# A nanobody against barrier-to-autointegration factor

The target was barrier-to-autointegration factor.

Target sequence: MSSTSQKHRDFVAEPMGEKPVGSLAGIGDVLGRKLEEKGFDKAYVVLGQFLVLRKDEELFREWLKETCGANAKQSRDCSGCLREWCDAFL

Starting nanobody, numbered sequentially rather than by an antibody scheme: QVQLVETGGGLVQPGGSLRLSCTASGFTDDIGLATWYRQAPGKQRELVAVIISPNDAENYTDSVRGRFTISRDNTKNMVYLQMNSLKPEDTAVYYCNVDADGSWGQGTQVTVSS

Predicted structure:
């Protein structure tokens, strides 16, 4: 059983709205700034990339690593957060 | 408050074309994420097409790839789905969504039948 962070629980508890990318589990200030530099400033644009990859979590984690340097834990946290959000709201 | 209105559906013969439109009102910013979903009777709503703003990356479910094209016009707050070479299995109610908003419109019915 993997633990779920408070950041993850907060994110999936409600529609994401205009939340910044740093609201996603696994995405702190450093990764967030790198994503913002490439135009991924809102959580919903990162969700969009997840959807472009057809919710393939392995491909998404690879993209995240290449795009902002996320490590294995950060990328798993982010992909799991997005998947759970999609299950709840899409 | 975002409001989504889908139009452009109708009855068309196999091999025909339709262009769906989605008007998104209540936005103050450009559309950053646009999606089309469809739901056939008795089935789950499925993602059909997606486009995002940073790089205009787009993708489609396998059954429509090469036949459908998603696009957006931020000057009009519009999202489009061009549907070519329509098949009976494309029959469904089509829904758009913008910026992962929690609201859904009523959708537009597409019926492909001889």
């Amino acid at each position: 059983m993997s633990s779920t962070s408070q950041k993850h629980r907060d994110f999936v508890a409600e529609p994401m709205g205009e939340k910044p990318v740093g609201s996603l589990a696994g995405i702190g200030d450093v990764l967030g700034r790198k994503l913002e530099e490439k135009g991924f400033d809102k959580a919903y644009v990162v969700l969009g990339q997840f959807l472009v990859l057809r919710k393939d979590e392995e491909l998404f984690r690879e993209w995240l690593k290449e795009t902002c340097g996320a490590n294995a834990k950060q990328s798993r946290d982010c992909s799991g957060c997005l998947r759970e959000w999609c299950d709840a709201f899409l | 408050q975002v409001q989504l209105v889908e139009t452009g559906g109708g009855l068309v013969q196999p091999g025909g074309s339709l262009r769906l439109s989605c008007t998104a009102s209540g936005f103050t910013d450009d559309i950053g994420l646009a999606t089309w979903y469809r739901q056939a009777p008795g089935k789950q709503r499925e993602l059909v097409a997606v486009i995002i703003s940073p790089n205009d990356a787009e993708n489609y479910t396998d059954s429509v790839r090469g036949r459908f094209t998603i696009s957006r016009d931020n000057t009009k707050n519009m999202v489009y789905l061009q549907m070519n070479s329509l098949k009976p299995e494309d029959t469904a109610v089509y829904y758009c969504n913008v910026d992962a908003d929690g609201s859904w419109g009523q959708g537009t019915q597409v019926t492909v039948s001889s």

All structures and binding effects described here were predicted by computation, and none was measured.

## CDR2 and the neighbouring CDR1

Step 1 paired I52→S with P54→G in CDR2 and was predicted to bind far worse than the start. I52 had rested against target F40, G48, Q49 and V52, and P54 against target G39, F40 and V45. The variant could not be placed reliably, probably because so much nonpolar surface was removed.

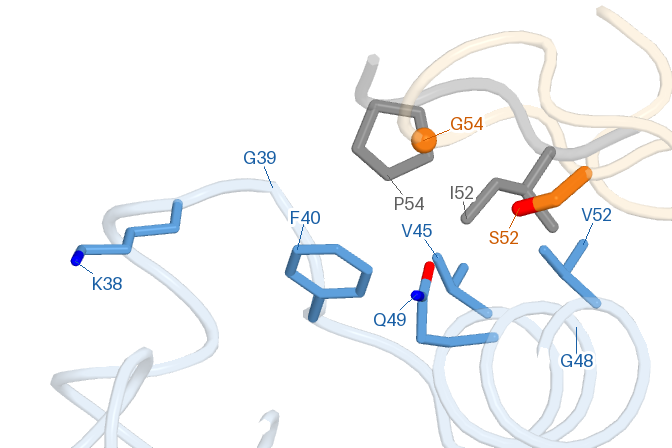
I52→S and P54→G near target F40, V45, G48 and V52, with old side chains gray, new ones orange and target residues blue. Here and below, any dashes link polar atoms that lie close in one sampled model; the text follows the consensus of the predictions, so the two can differ.

Step 2, E58→T in CDR2, gave worse predicted binding. Both side chains only grazed target V52. The binder's A100 lost its contact with target W85, but the local contacts did not explain the result.

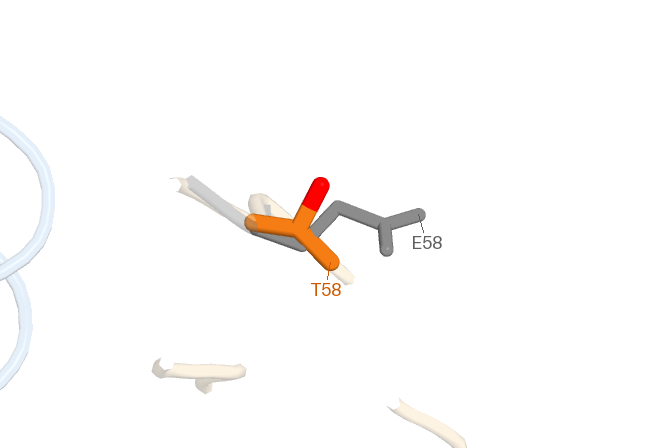
E58→T, with no target residue close enough to draw.

With L33→F in CDR1 and N59→A in CDR2, step 3 was predicted to bind much worse. L33 had lain against target Y44, L47 and G48, while N59 had hydrogen-bonded to the backbone of target V52 and touched R54. No dependable pose emerged. Crowding by the ring or loss of the hydrogen bond could have been responsible.

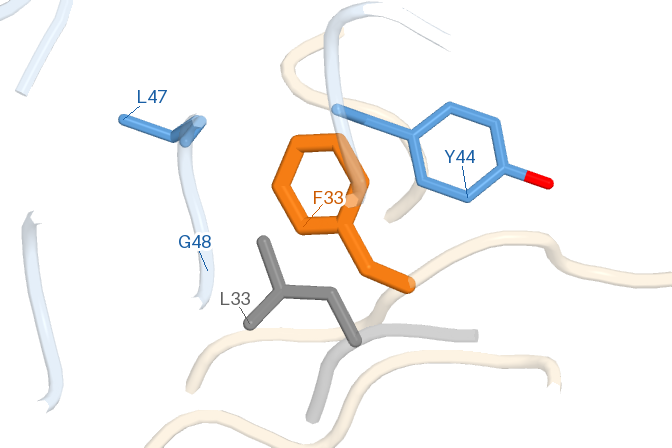
L33→F beside target Y44, L47 and G48.

## CDR3 and the loops around it

Step 4 made the CDR3 swap D99→N, and the design was predicted to bind better. The aspartate had sat near target E18, another negative charge. Asparagine, similar in shape but neutral, kept the contact with target Y44 and presumably relieved that repulsion. The binder's D29 also gained a salt bridge to target K42. This design became the current lead.

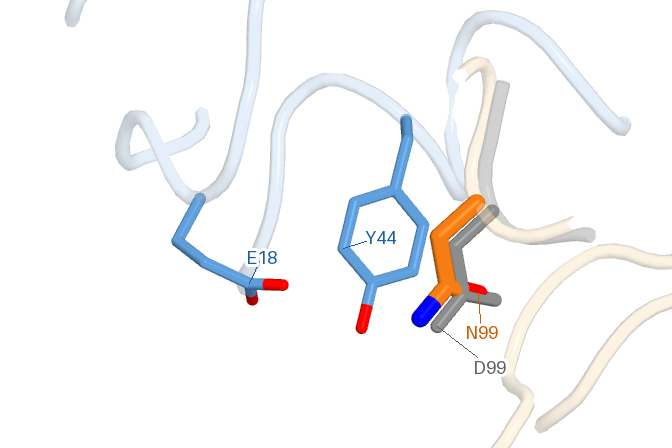
D99→N with target E18 and Y44.

Step 5 combined V50→I and P54→G in CDR2 with N99→T, for far worse predicted binding. I50 added target G48 to its contacts with L51 and V52, and the binder's A100 gained backbone hydrogen bonds to target M16 and G17. However, G54 let go of target G39 and F40, and T99 traded target Y44 for L90. Those losses apparently outweighed the gains.

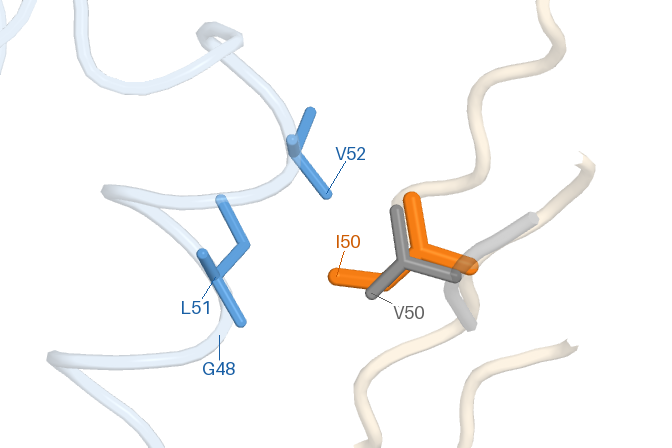
V50→I against target G48, L51 and V52.

In step 6, D56→G in CDR2 and D101→I in CDR3 produced a design predicted to bind better. Neither position touched the target steadily before or after, and the binder's D29 lost its salt bridge, so contacts at the swapped sites offered no explanation. Shedding two negative charges may have helped. Both swaps joined the current lead, in which N99 now hydrogen-bonded to target Y44.

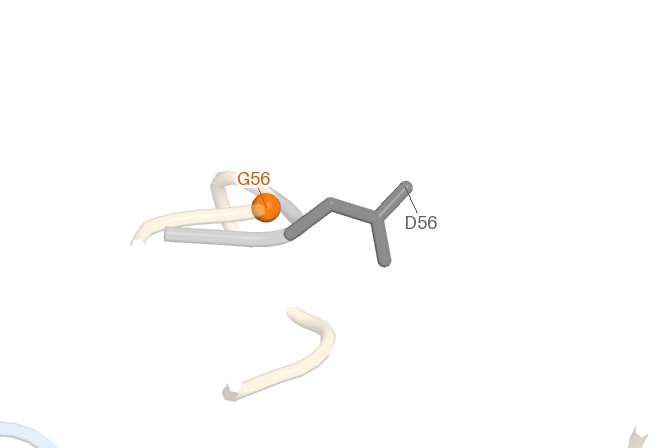
D56→G, with no target residue near enough to be shown.

## The surface from target G39 to V52

Step 7, P54→V with N99→L, was predicted to bind worse. Valine kept proline's contacts with target G39, F40 and V45. Leucine still touched target Y44 but could not hydrogen-bond to it, a plausible cost. The binder's I52 also lost target F40 and Q49, while A100 regained target W85.

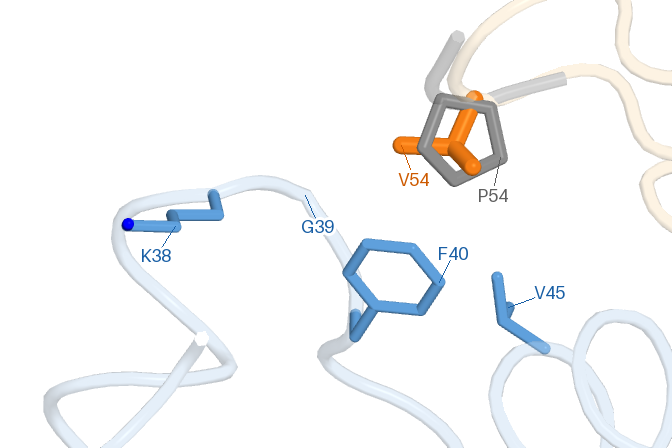
P54→V near target G39, F40 and V45.

Predicted binding was far worse for step 8, which brought G32→L and L33→R into CDR1 and V50→L into CDR2. G32 had only brushed target Y44, L33 had covered target Y44 and G48, and V50 had met target L51 and V52. The variant had no trustworthy pose. Three larger side chains, one of them charged, may have overfilled this mostly nonpolar surface.

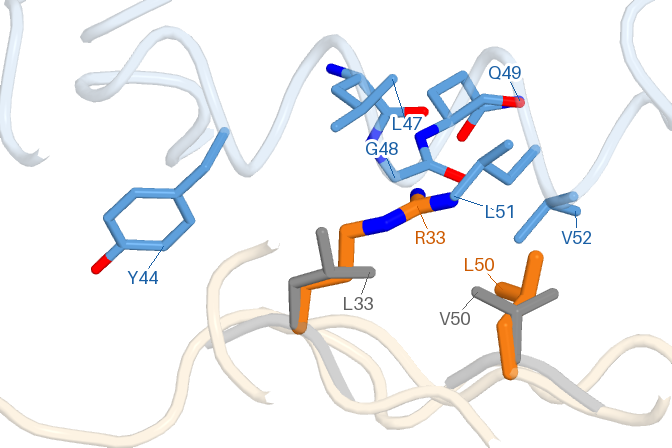
L33→R and V50→L overlaid on the earlier design's pose, with target Y44, G48, L51 and V52.

Step 9 tried P54→V with N99→V and was predicted to bind worse than the current lead. V54 again matched proline's contacts, while V99 touched target Y44 without the hydrogen bond. The binder's I52 lost target F40. As in step 7, the missing polar group at 99 was a likely cause.

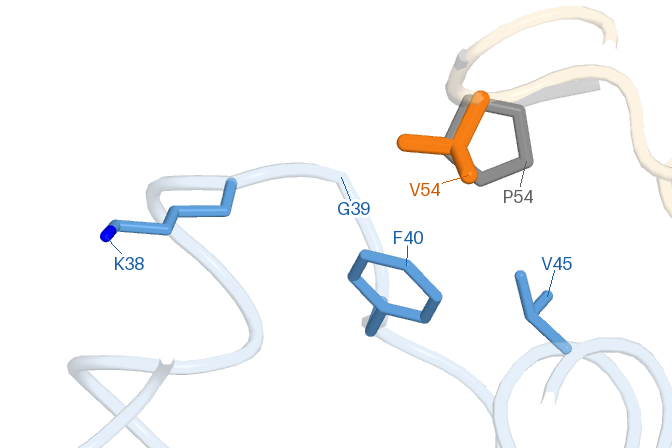
P54→V beside target K38, G39, F40 and V45.

For step 10, I52→L, E58→I and N99→V together gave much worse predicted binding. L52 exchanged target F40 for V45, I58 lost its faint contact with target V52, and V99 gave up the hydrogen bond to target Y44. The binder's framework L47 also left target L51, and P54 left target F40. The loosening was widespread and could not be assigned to one swap.

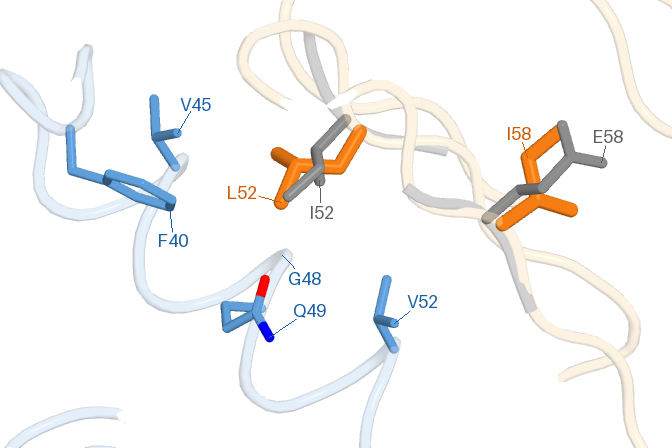
I52→L and E58→I near target F40, V45, G48, Q49 and V52.

Step 11 brought together G32→N, I52→L and P54→V, and the result was predicted to bind better. Where glycine had hardly reached target Y44, N32 lay against it and formed a hydrogen bond. L52 kept target G48 and Q49 but not F40, and V54 preserved proline's contacts. The binder's N55 gained a hydrogen bond to target Q49. The new polar contacts plausibly helped, although no swap was isolated. All three entered the current lead.

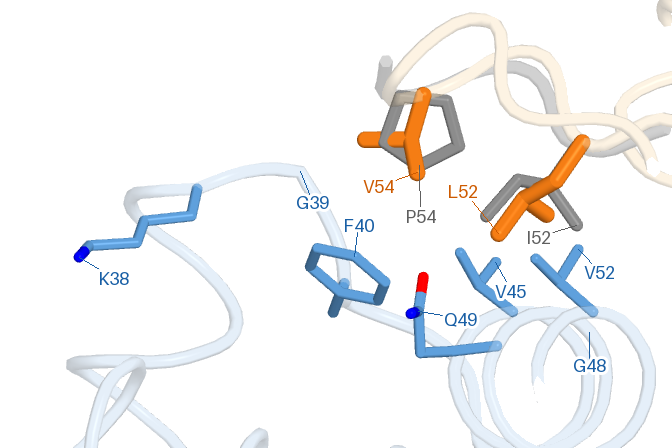
I52→L and P54→V with target G39, F40, V45, G48 and Q49.

## Target Y44, E18 and Q49

Step 12 tested N99→V alone, and it was predicted to bind worse. Valine lost the hydrogen bond and only skimmed target Y44 and G17, although the binder's L52 picked up target V45. This supported the inference that losing asparagine had contributed to the results of steps 7, 9 and 10.

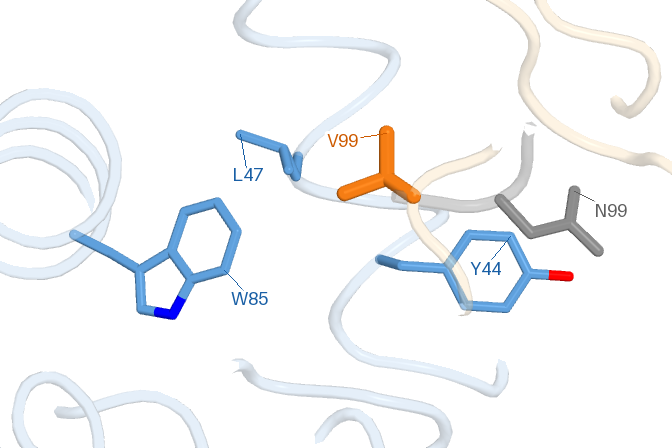
N99→V near target Y44, L47 and W85.

The swaps V54→Y and N99→R in step 13 left the design predicted to bind far worse. R99 formed a salt bridge with target E18 but no hydrogen bond to Y44, and Y54 retained only target G39. The pose shifted, separating the binder's N32 from target Y44 and its L47 from target L51. The larger side chains probably did not fit the original arrangement.

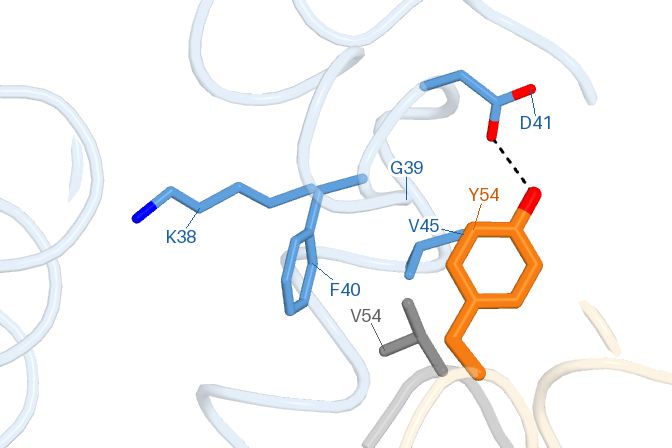
V54→Y beside target G39, F40, D41 and V45.

Step 14, D29→G in CDR1, left predicted binding about the same. The swap removed a negative charge near target E18, and glycine made no steady contact. That repulsion seemed to matter little here, and the current lead kept D29.

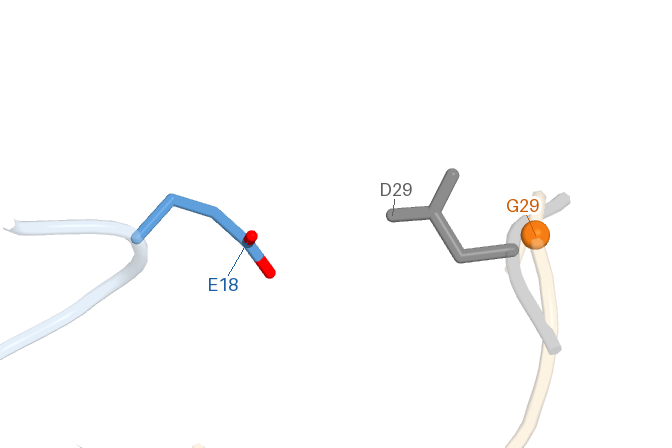
D29→G with target E18.

With L33→Q and the CDR3 swap A100→M, step 15 was predicted to bind far worse. Q33 touched target Y44 and G48 as leucine had. M100 sat against target Y44 and L47, which alanine had only grazed, and the binder's L52 gained target V45. These contacts did not account for the drop, though burying a polar amide at 33 may have been costly.

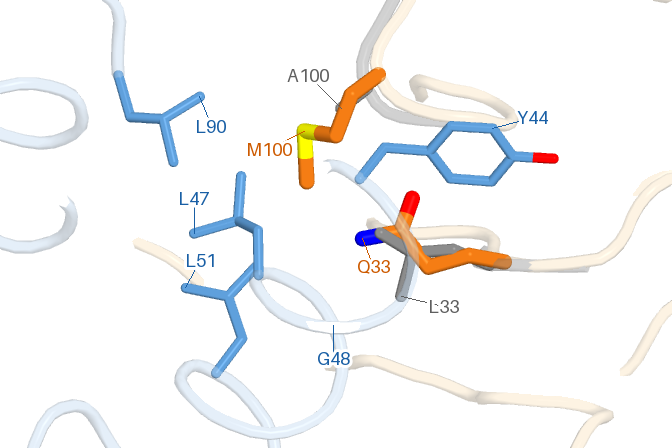
A100→M and L33→Q near target Y44, L47, G48 and L51.

Step 16 made L52→H and N55→I in CDR2, and predicted binding was worse. H52 hydrogen-bonded to the backbone of target V45 and touched G48 and V52, but left Q49. I55 replaced the hydrogen bond to target Q49 with packing against F40 and Q49, and the binder's A57 lost target V52. The exchange of polar and nonpolar roles apparently suited this patch less well.

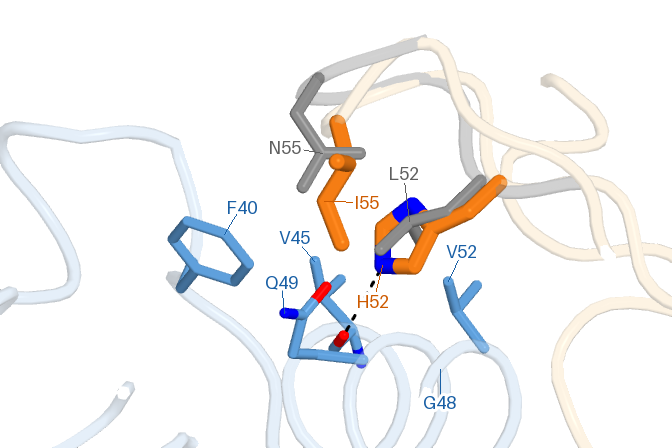
L52→H and N55→I among target F40, V45, G48, Q49 and V52.

## The complex and the target's preferences

The best design was that of step 11, carrying G32→N, I52→L, P54→V, D56→G, D99→N and D101→I. It was predicted to bind far better than the start, with a confidently modelled interface.

Final sequence: QVQLVETGGGLVQPGGSLRLSCTASGFTDDINLATWYRQAPGKQRELVAVILSVNGAENYTDSVRGRFTISRDNTKNMVYLQMNSLKPEDTAVYYCNVNAIGSWGQGTQVTVSS

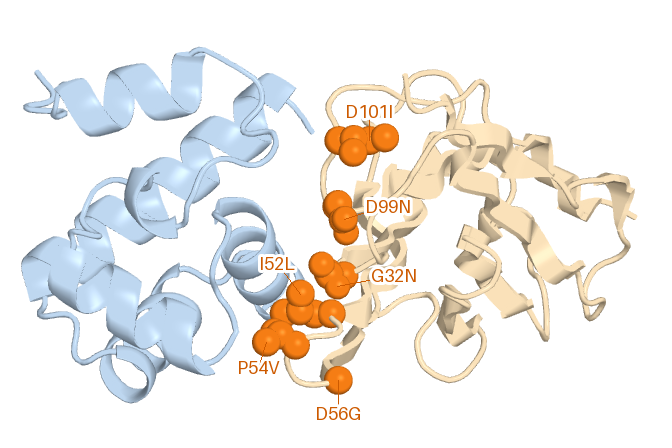
The whole final complex, with the target pale blue, the binder pale orange and side chains that differ from the start as orange spheres.

The predictions favored medium-sized nonpolar binder residues over the target's helical face: L33 on Y44 and G48, V50 on L51 and V52, leucine or isoleucine at 52 on G48 and Q49, and valine or proline at 54 on G39, F40 and V45. The binder's framework added L47 against target L51, Y37 and W104 against target L90, and a salt bridge from D62 to target R54.

Around that core, the favored design used neutral hydrogen-bonding side chains: N32 and N99 to target Y44, N55 to target Q49, and N59 to the backbone of target V52. Asparagine at 99 had the clearest support, beating both aspartate and valine in single swaps.

The predictions argued against charged or purely nonpolar residues at binder position 99, and against E58→T. They also disfavored designs that replaced L33, enlarged V50, put a polar residue at 52, or put glycine or tyrosine at 54, though these swaps were only seen in combination with others.